Target, a response regulator from a Nitrososphaerota archaeon (possibly just one domain): MEENGSLKTMIVDDEEDNLSLYKDYLSSKGHQVTSSLTANNIMDEYENTHPDITIIDYKLPGKDGIDAAIELLTKYPSAPILFVTAYDNLNKEILRNHIFENKHIDILLKPVKLIKIETCMFNLVYKDKDSIIPHLRN

Starting antibody Fv: VH: QVQLVESGGGLIQPGGSLRLSCAVSGFTLSRFLMTWVRQAPGKGLEWVSVIPPGVDPSYADSVVGRFTISRDNSKNTLYLQMNSLRAEDTAVYYCASPDFLSRGRFTLDYWGQGTLVTVSS VL: DIQMTQSPSTLSASVGDRVTITCRASQSIDRELAWYQQKPGKAPKLLIYDASTLQSGVPSRFSGSGSGTEFTLTISSLQPDDFATYYCQQYYRRTRQTFGQGTKVDIK

Modelled complex:
């Protein structure tokens, strides 16, 4: 039987209600989803599951979303990363750090429509970096 | 099992139009990046166009404005509409896709047999 | 666009030879490079992806290496089935993928 998943998706958020909501929606769209409450083992989980995209909250217990993204991008510069977070100053943090230049990253502020999460997933995976970064500067 | 079958090639005069088809079986083509690649006689491979899931298609500079990639999900079929054809468009045209188990990968794992387009006056 | 330049354009080799083909990118493409084999009258066949990962069913005499701008395909002991044309392809630009011009491996 042929698998119907579209993207292998790893989600990190410390709120179980958010994880359940995102996982249920994305799985209903055919995505293969794994999830975690922390980013503490992000590199091991990334290398074991080989996700097409990582969705991560900025504020996490232990290793935060920025540090996790830096770890991933240091070894995997082309890894698509989508921040879904309540913290509206994240644009400034990302633009300050040169490791995020010319990378497949984007930010969505909570509360966010689930369809917009999926649209941004496809943009990050399939579009070139140049068409994504201008959005962050505004 | 995956199968890609191109059709619609033929002989056409410069300035003419053709529509190529790629019938897909073994996966749902709308969930994967689909690609057209061409090869002029005795020449190398040239990327022509790509249509990813959920984003607008892209085209090589040599064909942009003249060619349109599209798909019909109800027929699981990819198309390449070729307008204002030129002699340099003469080539075998292949459709290609990644492996459906390797989602997000951008390699061309499956290829059709190709269809020949000849543009000559 | 990212230009991909292969060398040599052609080479002659005997069965059993070690064959090395190089591919140079006009800018860094990290490891987002694939190698394809094409025989006359046939569609190309994927050999290697992510610079060094062997596609399922490809003989282990094929290997790939490199990152950044310089990549190699190596055939450790050339077999009769390996006389073909080889292409590299970058997919670093995911919607503007480009191929090298090809390397033809002929029998000596």
């Amino acid at each position: 039987m042929e698998e119907n998943g579209s993207l292998k998706t790893m989600i990190v958020d410390d709120e179980e209600d958010n994880l359940s909501l995102y996982k249920d929606y994305l799985s209903s769209k055919g995505h293969q989803v794994t999830s975690s409450l922390t980013a503490n083992n992000i590199m091991d989980e990334y290398e074991n599951t080989h996700p097409d995209i990582t969705i991560i909250d900025y504020k996490l217990p232990g290793k935060d979303g920025i540090d996790a993204a830096i770890e991933l991008l240091t070894k995997y510069p082309s890894a698509p990363i989508l921040f879904v977070t309540a913290y509206d100053n994240l644009n400034k943090e990302i633009l300050r750090n040169h490791i995020f230049e010319n990378k497949h990253i984007d930010i969505l502020l909570k509360p966010v429509k689930l369809i917009k999460i999926e649209t941004c997933m496809f943009n990050l995976v399939y579009k070139d970096k140049d068409s994504i970064i201008p959005h962050l500067r505004n | 099992q995956v199968q890609l079958v191109e059709s619609g090639g033929g002989l056409i005069q410069p300035g003419g139009s053709l529509r190529l088809s790629c019938a897909v079986s073994g996966f749902t083509l709308s969930r994967f990046l689909m690609t057209w690649v061409r090869q002029a006689p005795g020449k190398g491979l040239e990327w022509v166009s790509v249509i990813p899931p959920g984003v607008d298609p892209s085209y090589a500079d040599s064909v942009v404005g003249r060619f349109t990639i599209s798909r019909d999900n109800s027929k699981n079929t990819l198309y390449l509409q070729m307008n204002s054809l030129r002699a340099e468009d003469t080539a075998v045209y292949y459709c290609a896709s990644p492996d459906f188990l390797s989602r997000g990968r951008f390699t061309l794992d499956y290829w059709g047999q190709g269809t020949l387009v000849t543009v000559s006056s | 666009d990212i230009q991909m330049t292969q060398s040599p354009s052609t080479l002659s080799a005997s069965v059993g030879d070690r064959v090395t083909i190089t591919c140079r990118a006009s800018q860094s493409i990290d490891r987002e490079l694939a190698w394809y084999q094409q025989k006359p009258g046939k569609a190309p066949k994927l050999l290697i992806y992510d610079a060094s990962t062997l596609q399922s069913g490809v003989p282990s005499r094929f290997s790939g290496s490199g990152s950044g701008t310089e990549f190699t395909l190596t055939i450790s002991s050339l077999q009769p089935d390996d006389f073909a044309t080889y292409y590299c392809q970058q997919y670093y630009r995911r919607t503007r993928q480009t191929f090298g011009q090809g390397t033809k491996v002929d029998i000596k």

The site combined the target's N-terminal loop with the helix spanning Phe122 to Tyr126 and the loop after it. H: and L: mark the antibody's heavy and light chains, each numbered sequentially; unprefixed residues are the target's. Nobody measured binding here, and all structures and outcomes came from computation.

Step 1 was H:p.Val55Leu + H:p.Gly104Phe + H:p.Phe106Tyr + L:p.Tyr92Phe. H:Val55 rested against Asn123 and Lys127, H:Gly104 had no stable partner, H:Phe106 lay against Val125 and Tyr126, and L:Tyr92 hydrogen-bonded to Lys129. This variant was a drop, predicted to bind far worse. It could not be placed reliably, leaving no contacts to explain why.

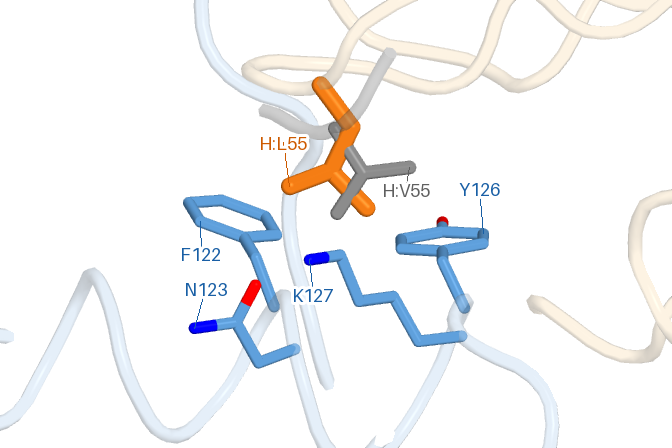
H:p.Val55Leu near Phe122, Asn123, Tyr126 and Lys127, with the old side chain gray, the new one orange and the target blue. Throughout, dashed lines are the polar contacts of just the one model drawn; only those that persist from model to model count as bonds in the text.

Step 2 was H:p.Pro53Glu + H:p.Gly54Ser. The proline sat against Phe122 and Tyr126, while the glycine grazed Phe122 and Asn123. The complex was expected to form far less readily. Its geometry was uncertain, and either edit might have disturbed CDR-H2.

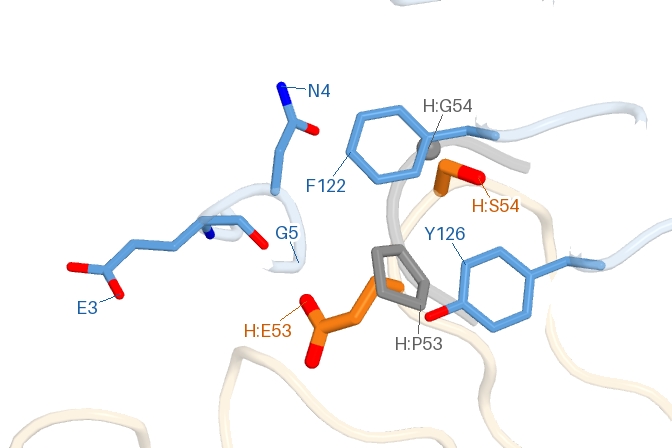
H:p.Pro53Glu + H:p.Gly54Ser near Glu3, Asn4, Gly5, Phe122 and Tyr126.

Step 3 was H:p.Phe32Tyr + H:p.Arg103Pro + L:p.Arg31Asn + L:p.Thr95Glu. H:Phe32 brushed Gly5, H:Arg103 brushed Lys8 and Asp52, L:Arg31 had no lasting contact, and L:Thr95 hydrogen-bonded to Asp128. With these edits in, predicted affinity rose, and all four carried forward as the running best.

H:Pro103 met Ser6 and made a backbone hydrogen bond to Tyr126. L:Glu95 formed a salt bridge with Lys127 and backbone-mediated hydrogen bonds with Asp128, perhaps offsetting the repulsion between the two acids. H:Tyr32 and L:Asn31 made little contact, though no edit could be credited alone.

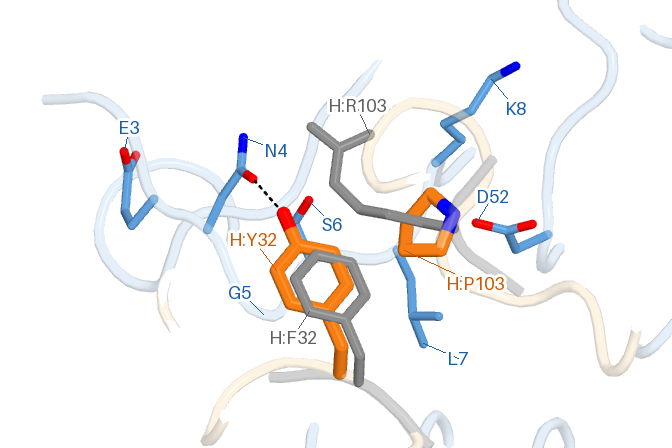
H:p.Arg103Pro + H:p.Phe32Tyr beside target residues Glu3 through Lys8 and Asp52.

Step 4 was H:p.Thr28Lys + H:p.Pro53Ile + H:p.Pro103Gln + L:p.Arg94His. H:Thr28 skimmed Glu3, both prolines contacted Tyr126, and L:Arg94 hydrogen-bonded to His104, Asp128 and the Leu124 and Val125 backbone. The variant was dropped, with far worse modelled binding and no dependable placement. Histidine may have been too short to reach those carbonyls.

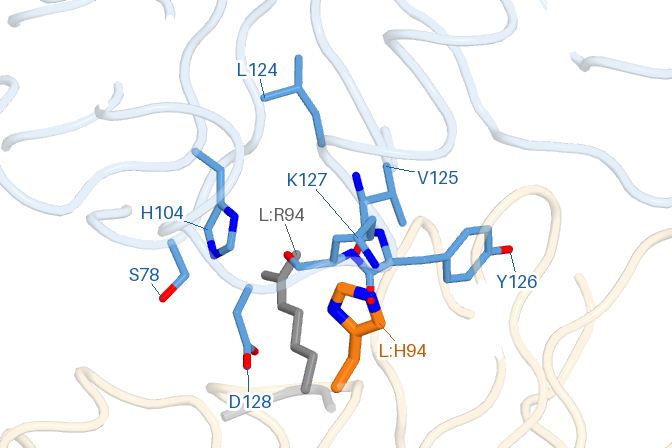
L:p.Arg94His overlaid on the earlier pose, near His104 and Leu124 through Asp128.

Step 5 was H:p.Pro52Ala + H:p.Gly54Arg + H:p.Val55His + H:p.Pro103Leu. Both prolines touched Tyr126, H:Gly54 grazed Phe122, and H:Val55 leaned on Phe122, Asn123 and Lys127. The complex was predicted to form much less readily, with no trustworthy arrangement. Larger, polar side chains may have suited this aromatic patch poorly.

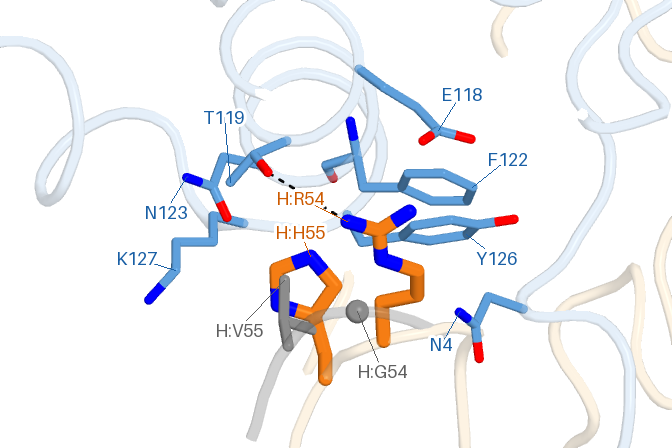
H:p.Val55His + H:p.Gly54Arg near Phe122, Asn123, Tyr126 and Lys127.

Step 6 was H:p.Pro53Glu + H:p.Gly104Thr. The proline lay against Tyr126, and the glycine's backbone hydrogen-bonded to Asp52. Computed affinity rose, and this pair joined the running best.

H:Glu53 hydrogen-bonded to Ser6 while resting on Phe122, apparently using both its polar tip and its nonpolar stem. H:Thr104 had no steady partner, but H:Phe100 and H:Arg105 gained hydrogen bonds to Asn4 and Ser6. A firmer hold on the N-terminal loop plausibly helped. The same glutamate had fared badly in step 2, so the accompanying residues evidently mattered.

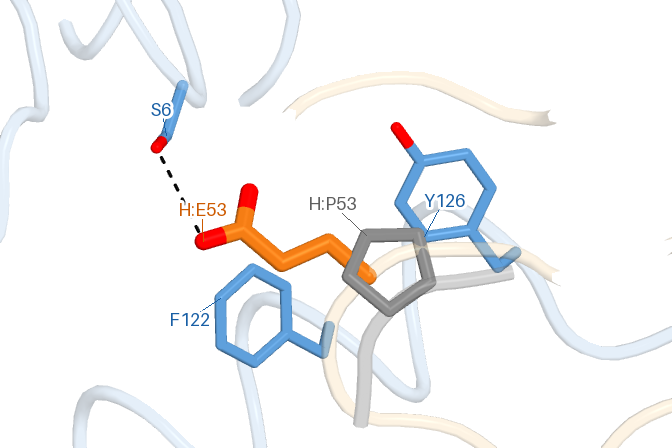
H:p.Pro53Glu with Ser6, Phe122 and Tyr126.

Step 7 was H:p.Glu53Pro + L:p.Glu95Thr, restoring two starting residues. H:Glu53 touched Ser6 and Phe122, while L:Glu95 engaged Lys127, Asp128 and Ser131. This was a drop, predicted to bind far worse. The proline settled against Gly5 and Tyr126, the threonine only skimmed Tyr126 and Asp128, and the H:Phe100 bond to Asn4 vanished. At least one glutamate probably mattered.

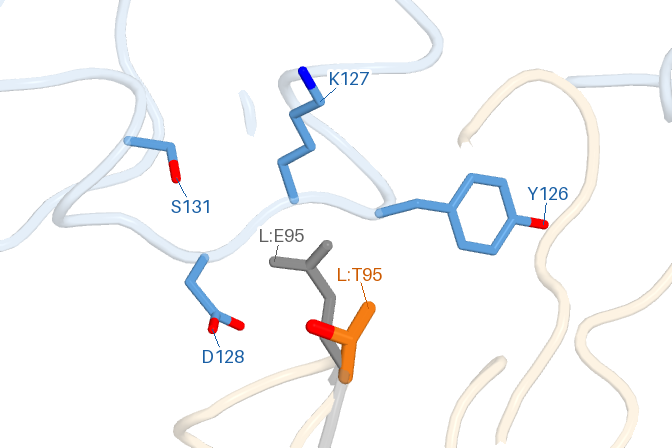
L:p.Glu95Thr with Tyr126, Lys127, Asp128 and Ser131.

Step 8 was H:p.Ser102Arg + H:p.Arg105Lys. The serine grazed Lys8; the arginine lay against Leu7, bonded to the Ser6 backbone and salt-bridged Asp52. The complex was expected to form less readily. H:Lys105 kept those contacts and added others, so the cost may have come from placing H:Arg102 near the like-charged Lys8, or from hydrogen bonds lost elsewhere, to Asn4 and Ser131.

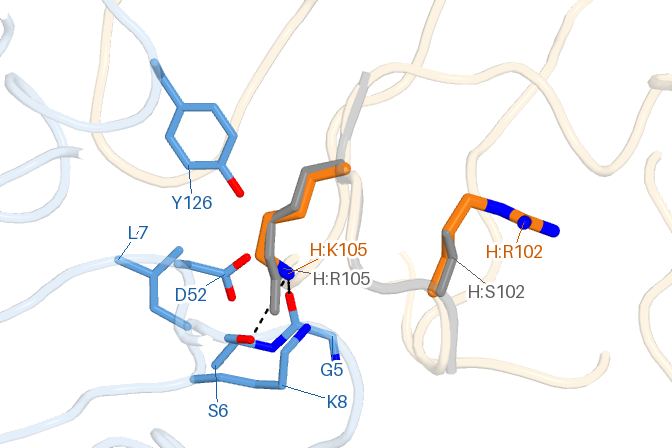
H:p.Arg105Lys + H:p.Ser102Arg near Ser6, Leu7, Lys8 and Asp52.

Step 9 was H:p.Leu33Glu + L:p.Arg94Glu. Both old residues touched Tyr126, and the arginine also met His104 and bonded to Leu124, Val125 and Asp128. Predicted affinity fell sharply, and the model could not position the antibody convincingly. Glutamate cannot donate side-chain hydrogen bonds to backbone carbonyls, a likely handicap at L:94.

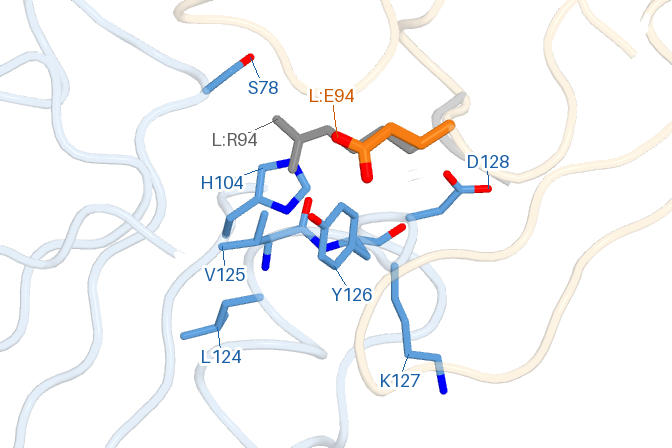
L:p.Arg94Glu superimposed on the earlier pose, near His104 and Leu124 through Asp128.

Step 10 was H:p.Thr28Ile + L:p.Arg94Glu. The threonine hydrogen-bonded to Glu3, and the arginine held the contacts just described. The variant was dropped, with far worse computed binding and an unresolved placement. The edit shared with step 9 cast suspicion on losing L:Arg94, although isoleucine also removed a hydroxyl facing Glu3.

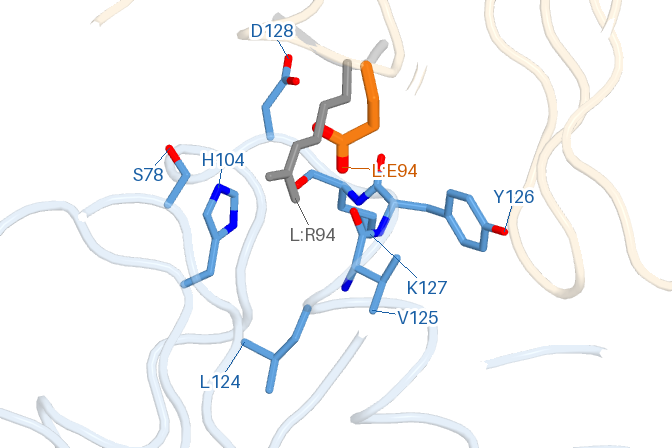
L:p.Arg94Glu overlaid on the earlier pose, with Ser78, His104 and Leu124 through Asp128.

Step 11 was H:p.Tyr32Leu + H:p.Glu53Met + L:p.Glu32His + L:p.Glu95Arg. H:Tyr32 brushed the N-terminal loop and Tyr126, H:Glu53 bonded to Ser6, L:Glu32 to Ser78, and L:Glu95 sat against Lys127 and Asp128. The complex was modelled as forming far less readily. No reliable structure emerged, but removing three hydrogen-bonding carboxylates was plausibly costly.

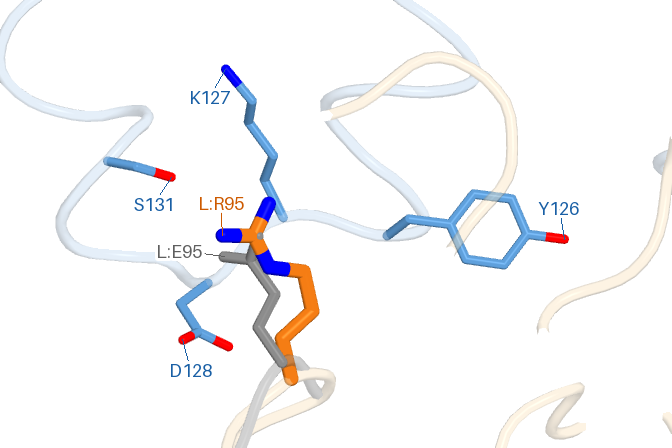
L:p.Glu95Arg beside Tyr126, Lys127, Asp128 and Ser131.

Step 12 was H:p.Arg31Lys + H:p.Glu53Arg. H:Arg31 salt-bridged Glu3 and covered Gly5 and Ser6, while H:Glu53 contacted Ser6 and Phe122. Expected affinity fell steeply, and the orientation became uncertain. Lysine preserved the charge at H:31, making the reversal at H:53 the likelier, though unproven, cause.

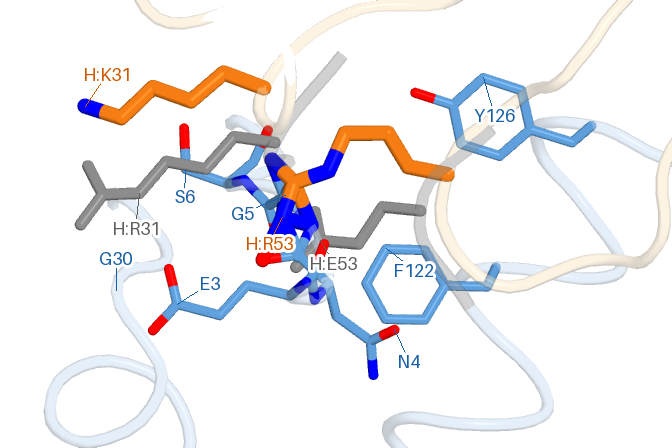
H:p.Glu53Arg + H:p.Arg31Lys near Glu3 through Ser6, Phe122 and Tyr126.

Step 13 was H:p.Gly54Phe + L:p.Glu32His. The glycine grazed Phe122, and the glutamate hydrogen-bonded to Ser78. This variant was a drop, predicted to bind far worse. H:Phe54 did nestle against Phe122, but L:His32 merely brushed Ser78 and the H:Phe100 bond to Asn4 disappeared. The added packing apparently failed to compensate.

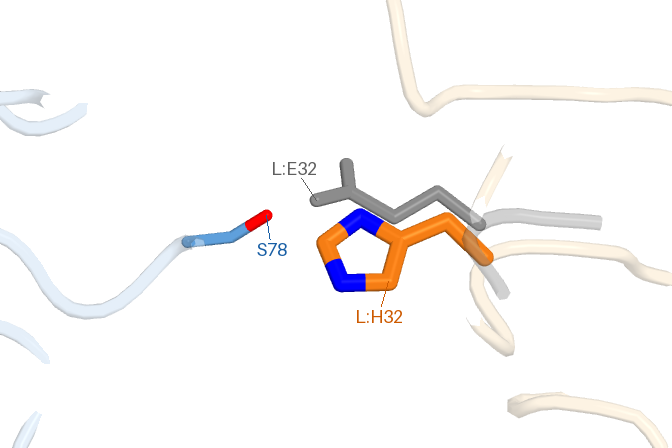
L:p.Glu32His with Ser78.

Step 14 was H:p.Gly54Leu + L:p.Tyr92Lys. The glycine skimmed Phe122, and the tyrosine skimmed Asp128 and Lys129. The complex was expected to form much less readily. H:Leu54 pressed against Phe122 and L:Lys92 stayed peripheral, while the bonds from H:Glu53 to Ser6 and H:Phe100 to Asn4 were lost. As in step 13, bulk at H:54 may have shifted the hold on the N-terminal loop.

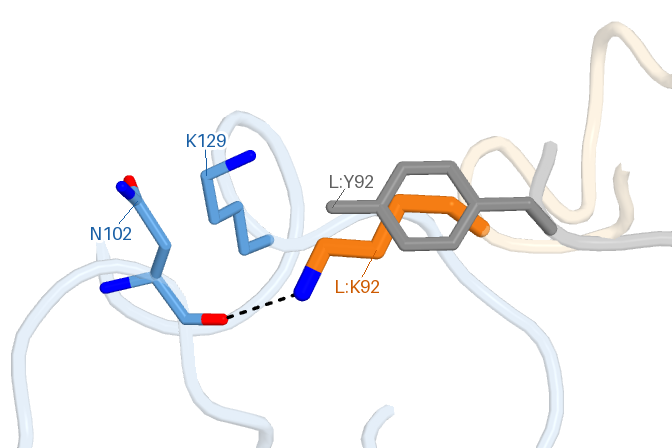
L:p.Tyr92Lys near Asn102 and Lys129.

Step 15 was H:p.Phe27Leu + H:p.Leu33Asn + H:p.Pro52Arg + L:p.Glu32Ala. H:Phe27 brushed Glu3, H:Leu33 and H:Pro52 lay against Tyr126, and L:Glu32 bonded to Ser78. Predicted affinity fell a long way, with no credible placement. Putting polar groups against the Tyr126 ring and removing the Ser78 bond could both have contributed.

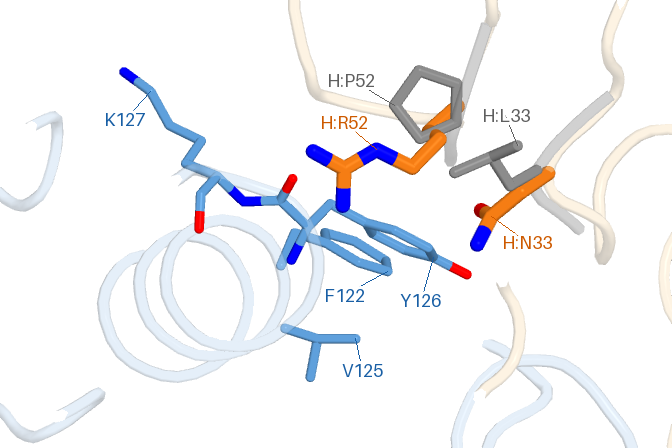
H:p.Pro52Arg + H:p.Leu33Asn laid over the earlier pose, near Phe122, Val125, Tyr126 and Lys127.

The overall best came from step 6 and carried H:p.Phe32Tyr + H:p.Pro53Glu + H:p.Arg103Pro + H:p.Gly104Thr + L:p.Arg31Asn + L:p.Thr95Glu. It was predicted to bind far better than the start, with a moderately confident interface.

Final sequence: VH: QVQLVESGGGLIQPGGSLRLSCAVSGFTLSRYLMTWVRQAPGKGLEWVSVIPEGVDPSYADSVVGRFTISRDNSKNTLYLQMNSLRAEDTAVYYCASPDFLSPTRFTLDYWGQGTLVTVSS VL: DIQMTQSPSTLSASVGDRVTITCRASQSIDNELAWYQQKPGKAPKLLIYDASTLQSGVPSRFSGSGSGTEFTLTISSLQPDDFATYYCQQYYRRERQTFGQGTKVDIK

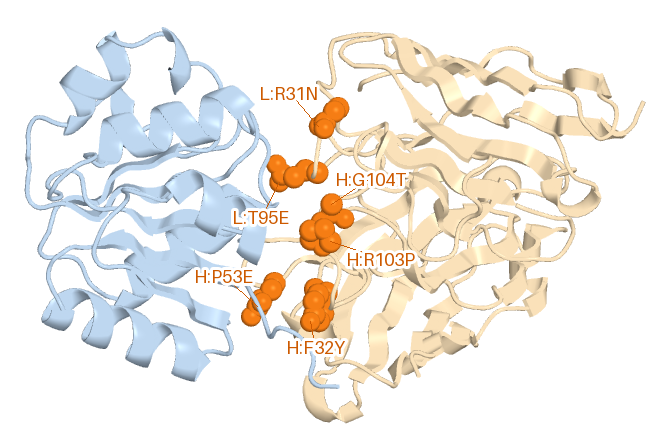
The whole final complex, with the target pale blue, the binder pale orange and side chains that differ from the start as orange spheres.

Since edits always came in groups, preferences at single positions remain inferences. The predictions favored nonpolar side chains around Tyr126, supplied by H:Leu33, H:Pro52, H:Val55 and H:Phe106. They also favored polar anchors on either side. At the N-terminal loop, H:Thr28 and H:Arg31 held Glu3, H:Glu53 held Ser6, and H:Arg105 linked Ser6 with Asp52. Across the site, L:Arg94 offered a long hydrogen-bond donor to the helix end, L:Arg93 paired with Asp128, L:Glu95 reached Lys127 through Ser131, and L:Glu32 bonded to Ser78.

The changes to avoid, on these predictions, were adding a side chain at H:54, making H:33 or H:52 polar, reversing the charge at H:53 or L:95, and replacing L:Arg94 or L:Glu32.